User: The target is Coat F domain-containing protein.

Target sequence: MNKYDESSRSHDPDESPDHQCNKESGIDATRPVYLTQGEINALQKALLFLKFECKETDSLLYAGSPLLNSVMEKVQEVHVFGAYAKDLYSRPNECTETFMRDKLERFYAEELARRERTEEQKAEILRCCMYPYPIK

Starting minibinder: PSDKEIERKFEEALKELFKFKHLDPQFTKERKNKLVKAMKKVFKKWQKEDPNLTADEFIDIVL

Computed backbone of the complex, before any changes:
Amino acid sequence: MNKYDESSRSHDPDESPDHQCNKESGIDATRPVYLTQGEINALQKALLFLKFECKETDSLLYAGSPLLNSVMEKVQEVHVFGAYAKDLYSRPNECTETFMRDKLERFYAEELARRERTEEQKAEILRCCMYPYPIK
Amino acid sequence: PSDKEIERKFEEALKELFKFKHLDPQFTKERKNKLVKAMKKVFKKWQKEDPNLTADEFIDIVL
């Protein structure tokens, strides 16, 4: 039950200079975690629940996390049915998008402070929250 | 248990999963059938290493 290849896509996607995984330098920038299939499945289910079933706006702390999205990507790659999940997520999903847009609108309305987000920033937040689904 | 019984258990598990999950409008019959076949194949492979593995235990591990 050993997952030796988890380091291949563990980065934040675009920060420059890229902090490549340091496998060649003798210390791995990632650290191994050994999970059973059941643990992998439980983690994926928990993250999908937080994104697409939990109505509480506090869930957005996790749903909008690029780091948790990276975790989801990694677990999908090693999940026994990960290829099926990739096919399932290959198309936009109107139900999940409507759910997420409603949750984000409630969150923005609940913020006490300013409404300084541009439409571009809101679009990026939505894209991040909707992972693994693409947006049209 | 027969192959048909196993497939029925997997189909029922998937129906429960999508009944309470965000995926129901996008989960076509074709995608369901493909997943049931893949589940049966993997279940049988895992049973060779663990003959006591039940379909219900398998479902809990992978769904």

Advisor: All the structures and effects discussed here come from prediction rather than measurement, so real binding may differ.

User: What does p.Ile61Leu do to the binder?

Advisor: Predicted affinity rises, and this mutant becomes the incumbent. The starting design has no reliable placement on the target. With leucine at position 61, in the third helix, the binder settles into a pose with backbone hydrogen bonds between that residue and the target's Gln37 and Asn41. Leucine branches farther from the backbone than isoleucine and suits a helix better, so it may help by positioning the main chain.

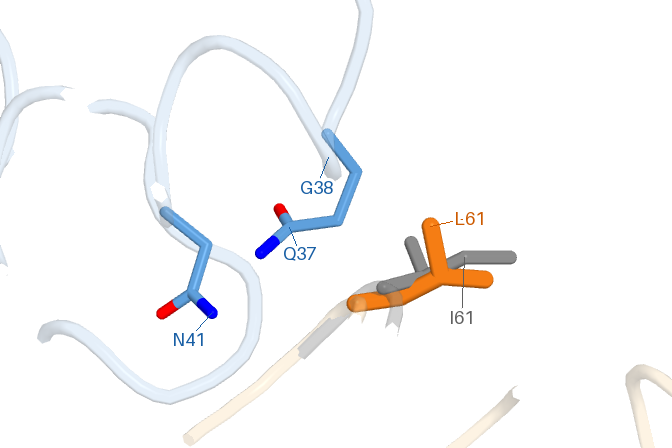
Close-up of p.Ile61Leu with target Gln37, Gly38 and Asn41, showing the old side chain in gray, the new one in orange and target residues in blue. Throughout, dashed lines are the polar contacts of just the one model drawn; some don't hold up in repeat predictions, and the text doesn't count them.

User: How does p.Lys21Arg + p.Leu63Gln compare with that incumbent?

Advisor: It is predicted to bind far worse. In the incumbent, Lys21 in the first helix rests against the target's Glu53, and the terminal Leu63 grazes target Asn41 and Lys45. The mutant has no dependable pose. Arginine keeps the positive charge while glutamine makes the tail more polar, but the effects of the two swaps cannot be separated.

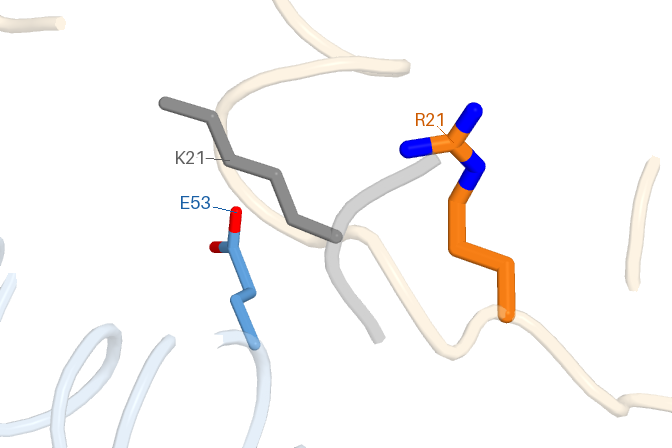
Close-up of p.Lys21Arg with target Glu53, the mutant laid onto the earlier design's pose.

User: What about p.Ala38Val + p.Met39Tyr?

Advisor: The pair is computed to be strongly unfavorable. Both positions lie in the second helix and face the target's Phe81, which Ala38 brushes and Met39 leans on. With both side chains enlarged, the model cannot place the binder with confidence. Crowding around that aromatic ring is plausible, though either swap could be responsible.

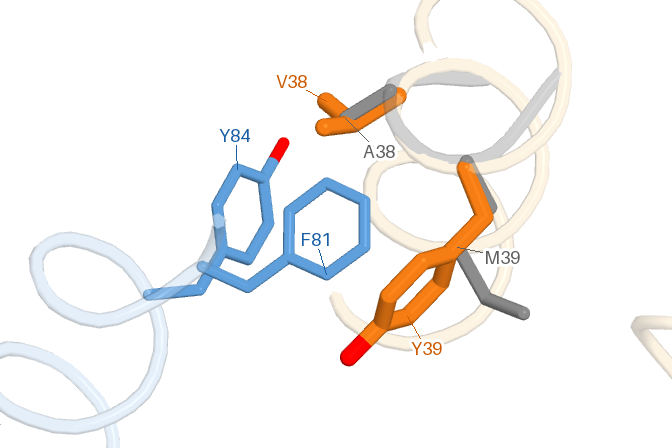
Close-up of p.Ala38Val + p.Met39Tyr with target Phe81 and Tyr84, the mutant laid onto the earlier design's pose.

User: And p.Phe18His + p.Lys21His, in the first helix?

Advisor: This is predicted to be about neutral, so the incumbent stays. Phe18 lies against the target's Leu88, whereas His18 finds no consistent partner. His21 keeps only a faint touch on target Glu53, where lysine packs more fully. Both contacts fade at little cost, which suggests that they contribute modestly in this pose.

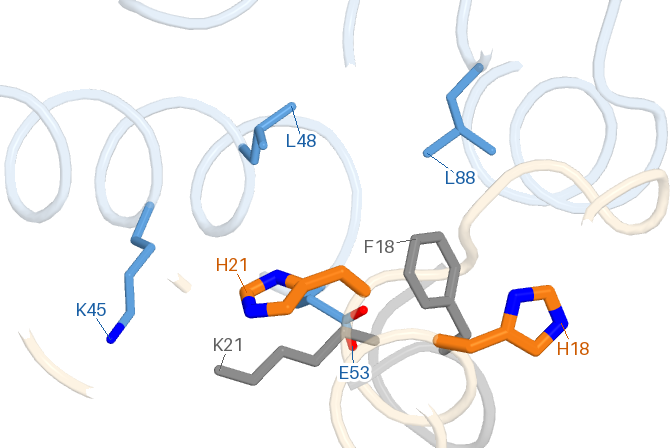
Close-up of p.Phe18His + p.Lys21His with target Lys45, Leu48, Glu53 and Leu88.

User: What happens with p.Leu23Gln?

Advisor: Predicted affinity hardly moves, and the swap is not kept. Leu23, in the loop between the first two helices, only skims the target's Cys95, and Gln23 makes no lasting contact. With so little hydrophobic contact at stake in this design, a polar side chain probably has little to lose.

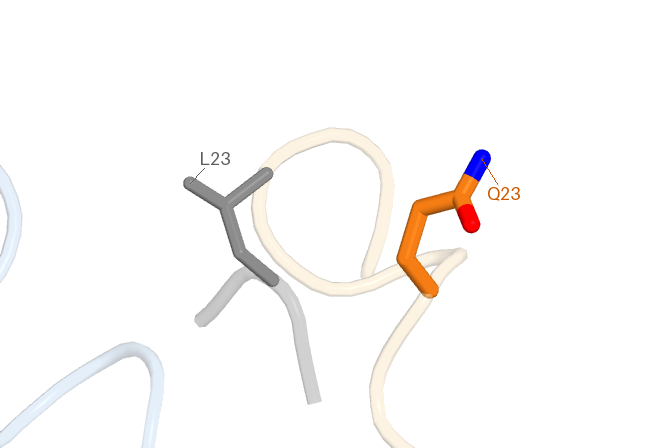
Close-up of p.Leu23Gln, the old binder laid onto the new pose, with no target residue near enough to draw.

User: How does p.Met39Leu fare?

Advisor: It is predicted to be deleterious. Met39 presses against the target's Phe81, and with leucine the pose becomes uncertain. Both residues are hydrophobic, so shape is the likelier issue: methionine's flexible, unbranched chain may fit around the ring in a way that the shorter, forked leucine cannot.

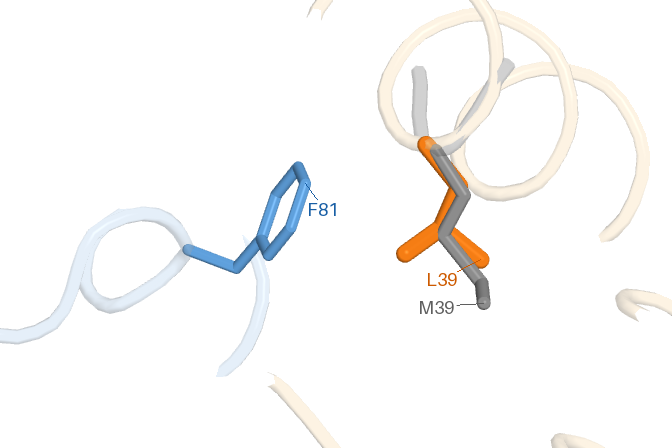
Close-up of p.Met39Leu with target Phe81.

User: What is the effect of p.Leu61Pro?

Advisor: Predicted affinity falls sharply. Leu61 makes backbone hydrogen bonds to target Gln37 and Asn41, while the proline mutant has no reliable pose. Proline lacks an amide hydrogen and restricts the main chain, so it probably distorts the end of the third helix where those bonds form.

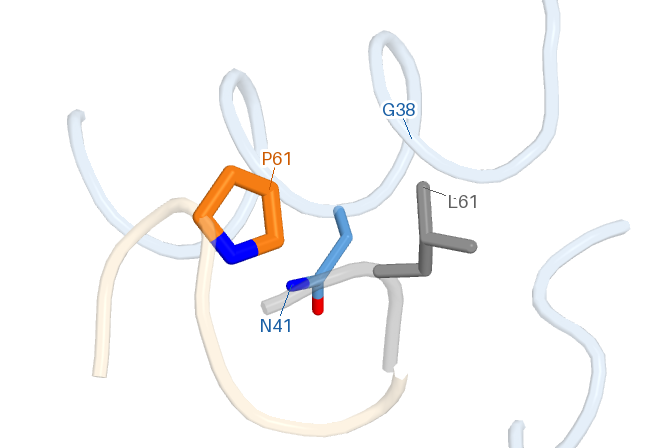
Close-up of p.Leu61Pro with target Gly38 and Asn41, the mutant laid onto the earlier design's pose.

User: And p.Leu35Phe?

Advisor: The mutant is predicted to bind about as well as the incumbent, which keeps its place. Leucine and phenylalanine at this second-helix position both nestle against the target's Phe81 and Tyr84. A backbone hydrogen bond also appears between binder Val62 and target His79, without a clear benefit. The site seems to accept either large hydrophobic side chain.

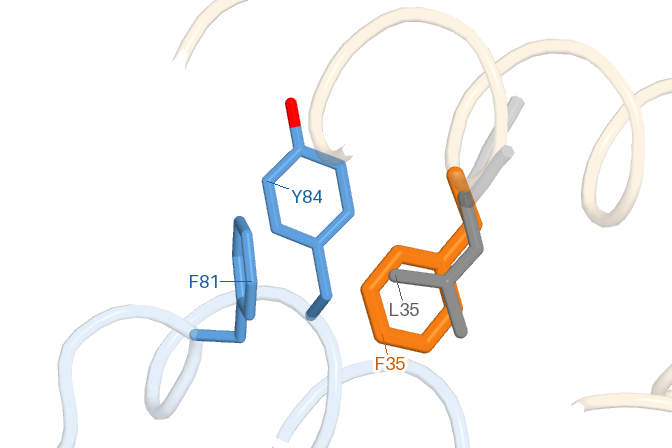
Close-up of p.Leu35Phe with target Phe81 and Tyr84.

User: What does p.Ala38Ile give?

Advisor: That swap is computed to be unfavorable. Ala38 makes only light contact with target Phe81, and isoleucine leaves the binder without a well-defined pose. As with the valine in the earlier pair, a larger side chain that branches close to the backbone may be too bulky here or may sit poorly in the helix.

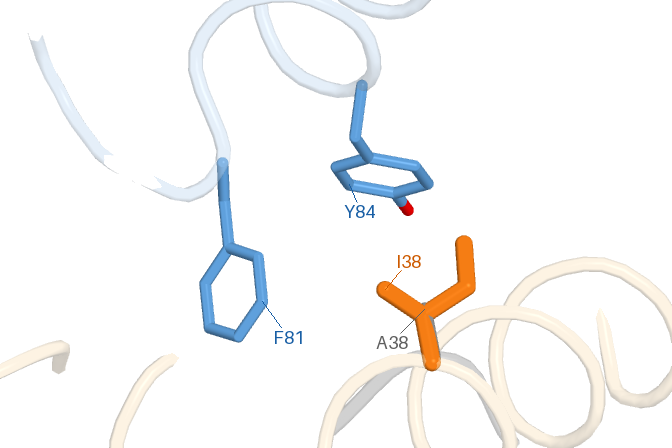
Close-up of p.Ala38Ile with target Phe81 and Tyr84.

User: How about p.Phe58Trp?

Advisor: A large drop in affinity is predicted. Phe58, in the third helix, is another residue that packs against the target's Phe81, and with tryptophan the placement is no longer trustworthy. Aromatic character alone appears insufficient. The bigger double ring may disturb the cluster that the binder's second and third helices build around Phe81.

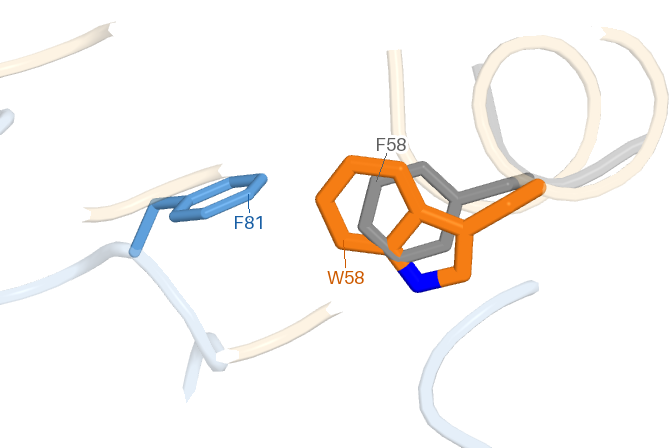
Close-up of p.Phe58Trp with target Phe81.

User: What comes of p.Leu61Tyr?

Advisor: It is predicted to bind worse. The pose in which Leu61 bonds through its backbone to target Gln37 and Asn41 gives way to an uncertain one. Tyrosine has the same backbone groups, so the inference is that its broad, rigid ring makes them harder to bring into position.

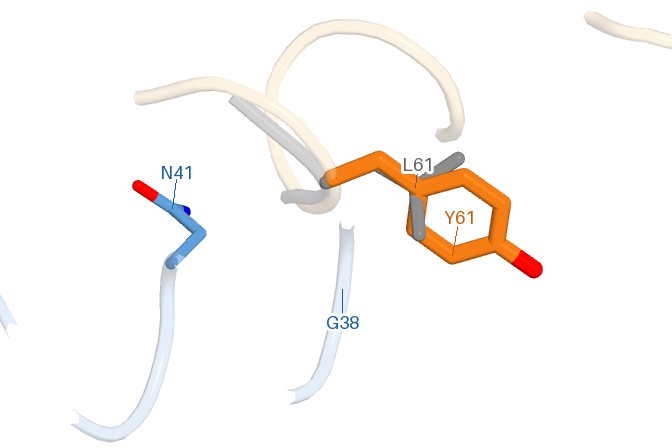
Close-up of p.Leu61Tyr with target Gly38 and Asn41.

User: And p.Phe20Arg?

Advisor: Predicted affinity rises substantially, making this the new incumbent. Phe20, in the first helix, has no steady partner on the target. Arg20 lies along the target's Glu53 and forms a salt bridge with it, pairing a long, positive side chain with an acidic one.

Nearby binder residues engage too. Lys21 gains a backbone hydrogen bond to target Asn93, Leu23 packs against Leu88, and Phe27 meets Arg91. The salt bridge may anchor this whole stretch of the binder.

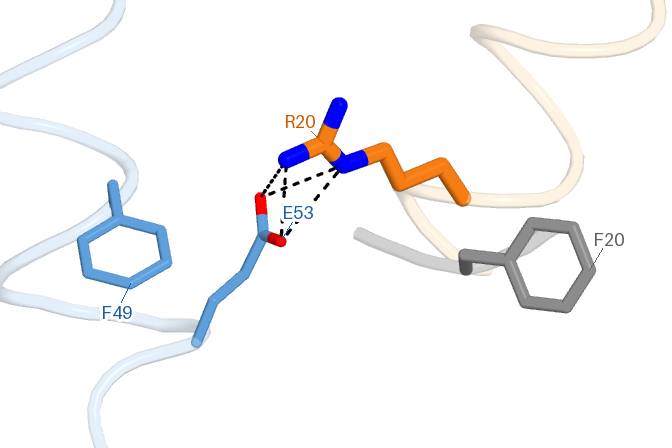
Close-up of p.Phe20Arg with target Phe49 and Glu53.

User: On that background, what does p.Phe27Ile + p.Leu35Ala do?

Advisor: It is predicted to be highly deleterious. Both swaps shrink side chains in the second helix. Phe27 covers target Leu88 and Arg91, but isoleucine only just reaches Leu88. Ala35 retains the contact with target Tyr84 and gives up Phe81. Between them, the binder's Arg31 stops packing against Asp87 and Leu88. The helix appears to loosen along its face, though neither swap can be singled out.

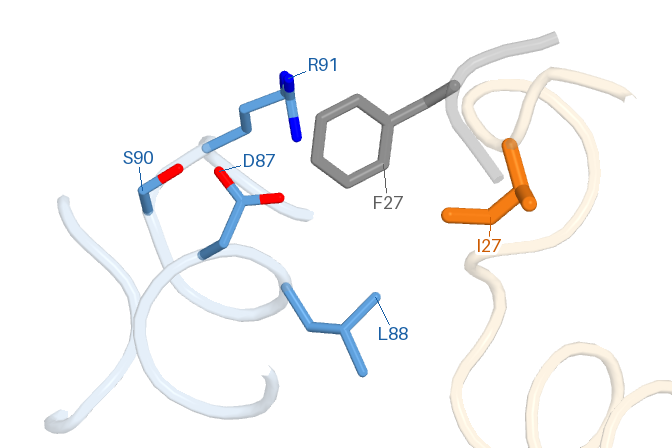
Close-up of p.Phe27Ile with target Asp87, Leu88, Ser90 and Arg91.

User: What about p.Glu16Lys + p.Lys21Gln?

Advisor: The pair is computed to be favorable, and both swaps are carried forward in a new incumbent. Position 16, in the first helix, has no stable target contact as either glutamate or lysine. Gln21 keeps the hydrogen bond to target Tyr89 and the backbone bond to Asn93 that Lys21 makes, and also packs against Tyr89. Binder Leu23 now reaches target Tyr133. The contacts point toward position 21, but this comparison cannot divide the credit.

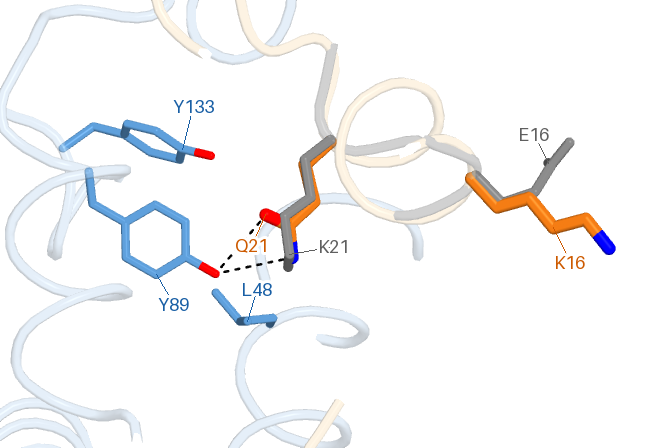
Close-up of p.Glu16Lys + p.Lys21Gln with target Leu48, Tyr89 and Tyr133.

User: How does p.Arg20Glu + p.Phe27Gly turn out?

Advisor: The mutant is predicted to bind much worse. Glu20 loses the packing and salt bridge with target Glu53, whose negative charge it now shares. Gly27 has no side chain to lay against target Leu88 and Arg91. In addition, binder Arg31 ends up near the like-charged Arg91, Gln21 parts from Tyr89, and Leu23 leaves Tyr133. Either swap could plausibly start this unravelling.

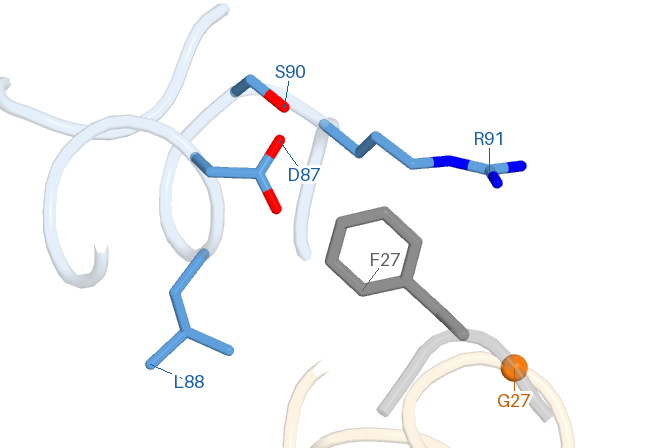
Close-up of p.Phe27Gly with target Asp87, Leu88, Ser90 and Arg91.

User: And p.Gln21Lys, with Lys16 left in place?

Advisor: Predicted affinity falls steeply. Lysine keeps the backbone bond to target Asn93 but loses both the hydrogen bond and the packing that glutamine has with Tyr89. The contact of binder Leu23 with Tyr133 and the backbone bond from Val62 to His79 also disappear.

This isolates position 21 and shows that glutamine matters when Lys16 is present. Its shorter, neutral side chain may fit better against the tyrosine. Lysine can hydrogen-bond to Tyr89 in the earlier Glu16 design, however, so the surrounding sequence seems to count too.

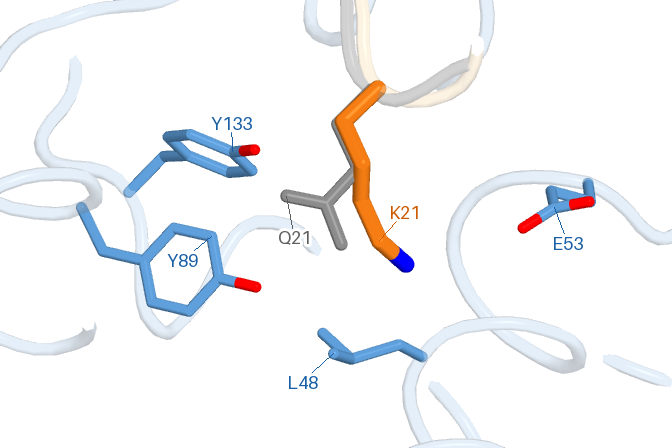
Close-up of p.Gln21Lys with target Leu48, Glu53, Tyr89 and Tyr133.

User: What does p.Val62His do?

Advisor: The model predicts a deleterious effect. Val62, at the end of the third helix, tucks against target Val80 and Phe81 and makes a backbone hydrogen bond to His79. Histidine trades all of this for contact with Gln37, probably because its polar ring suits the hydrophobic spot poorly.

Elsewhere, binder Arg31 loses target Leu88, Leu35 loses Phe81, and Asp60 loses its backbone bond to Asn41. A new backbone bond from His22 to Asn93 and packing of Lys34 against Tyr84 apparently do not compensate.

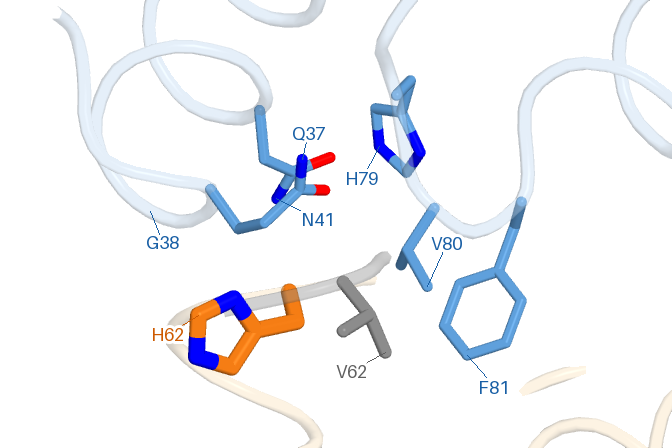
Close-up of p.Val62His with target Gln37, Gly38, Asn41, His79, Val80 and Phe81.

User: And p.Leu61Lys?

Advisor: It is predicted to be roughly neutral, so leucine stays. Lys61 keeps the backbone hydrogen bond to target Gln37, drops the one to Asn41, and packs against Gly38. Since a charged residue is tolerated, hydrophobicity is probably not the main requirement. Leucine and lysine both favor helices and have no ring or branch next to the backbone, unlike isoleucine, proline and tyrosine, although those three appear only on earlier backgrounds.

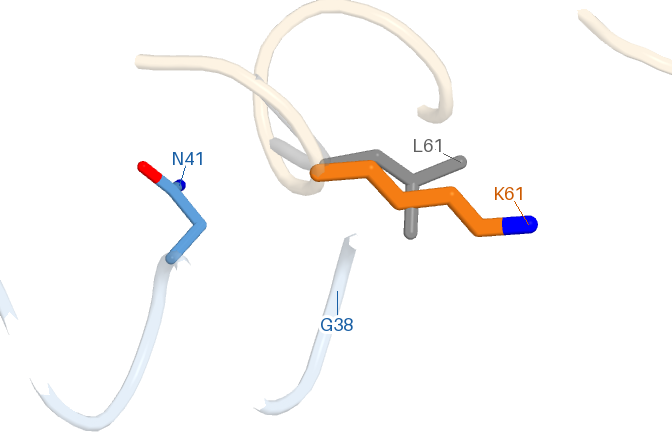
Close-up of p.Leu61Lys with target Gly38 and Asn41.

User: Which design is best overall?

Advisor: The incumbent carrying p.Glu16Lys + p.Phe20Arg + p.Lys21Gln + p.Ile61Leu. It is predicted to bind far better than the starting design, and its interface is modelled with confidence.

Final sequence: PSDKEIERKFEEALKKLFKRQHLDPQFTKERKNKLVKAMKKVFKKWQKEDPNLTADEFIDLVL

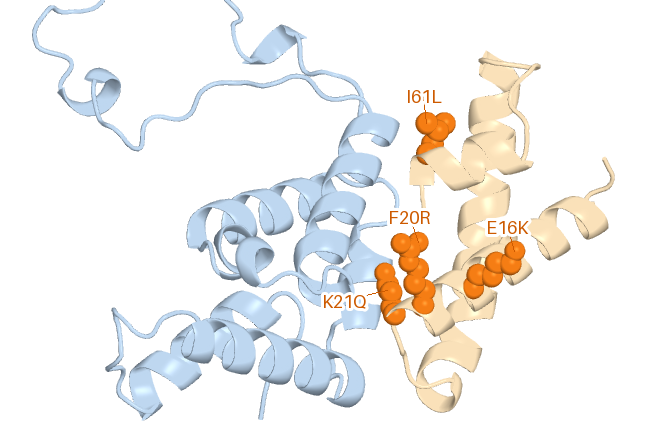
The whole final complex, with the target in pale blue, the binder in pale orange and the side chains that differ from the start as orange spheres.

User: What does this target want from a binder?

Advisor: The predictions favor a closely fitted hydrophobic cluster around the target's Val80, Phe81 and Tyr84. The binder supplies it with leucine or phenylalanine at 35, a small alanine at 38, a flexible methionine at 39, phenylalanine at 58 and valine at 62, joined by Val42. Beside that cluster, binder residues 60 to 63 make backbone hydrogen bonds to target Gln37, Asn41, Lys45 and His79, and a helix-friendly residue such as leucine or lysine suits position 61.

At the other end of the interface, the predictions favor arginine at 20 to pair with target Glu53 and glutamine at 21 to meet Tyr89. Binder Phe18, Leu23 and Phe27 gather around target Leu88, while Arg31 forms a salt bridge with Asp87.

They disfavor extra bulk at 38 or 58, leucine at 39, proline or tyrosine at 61, histidine at 62, and lysine at 21 alongside Lys16. Shrinking Phe27 and Leu35, or placing an acid at 20, also looks risky, though that evidence comes only from paired swaps.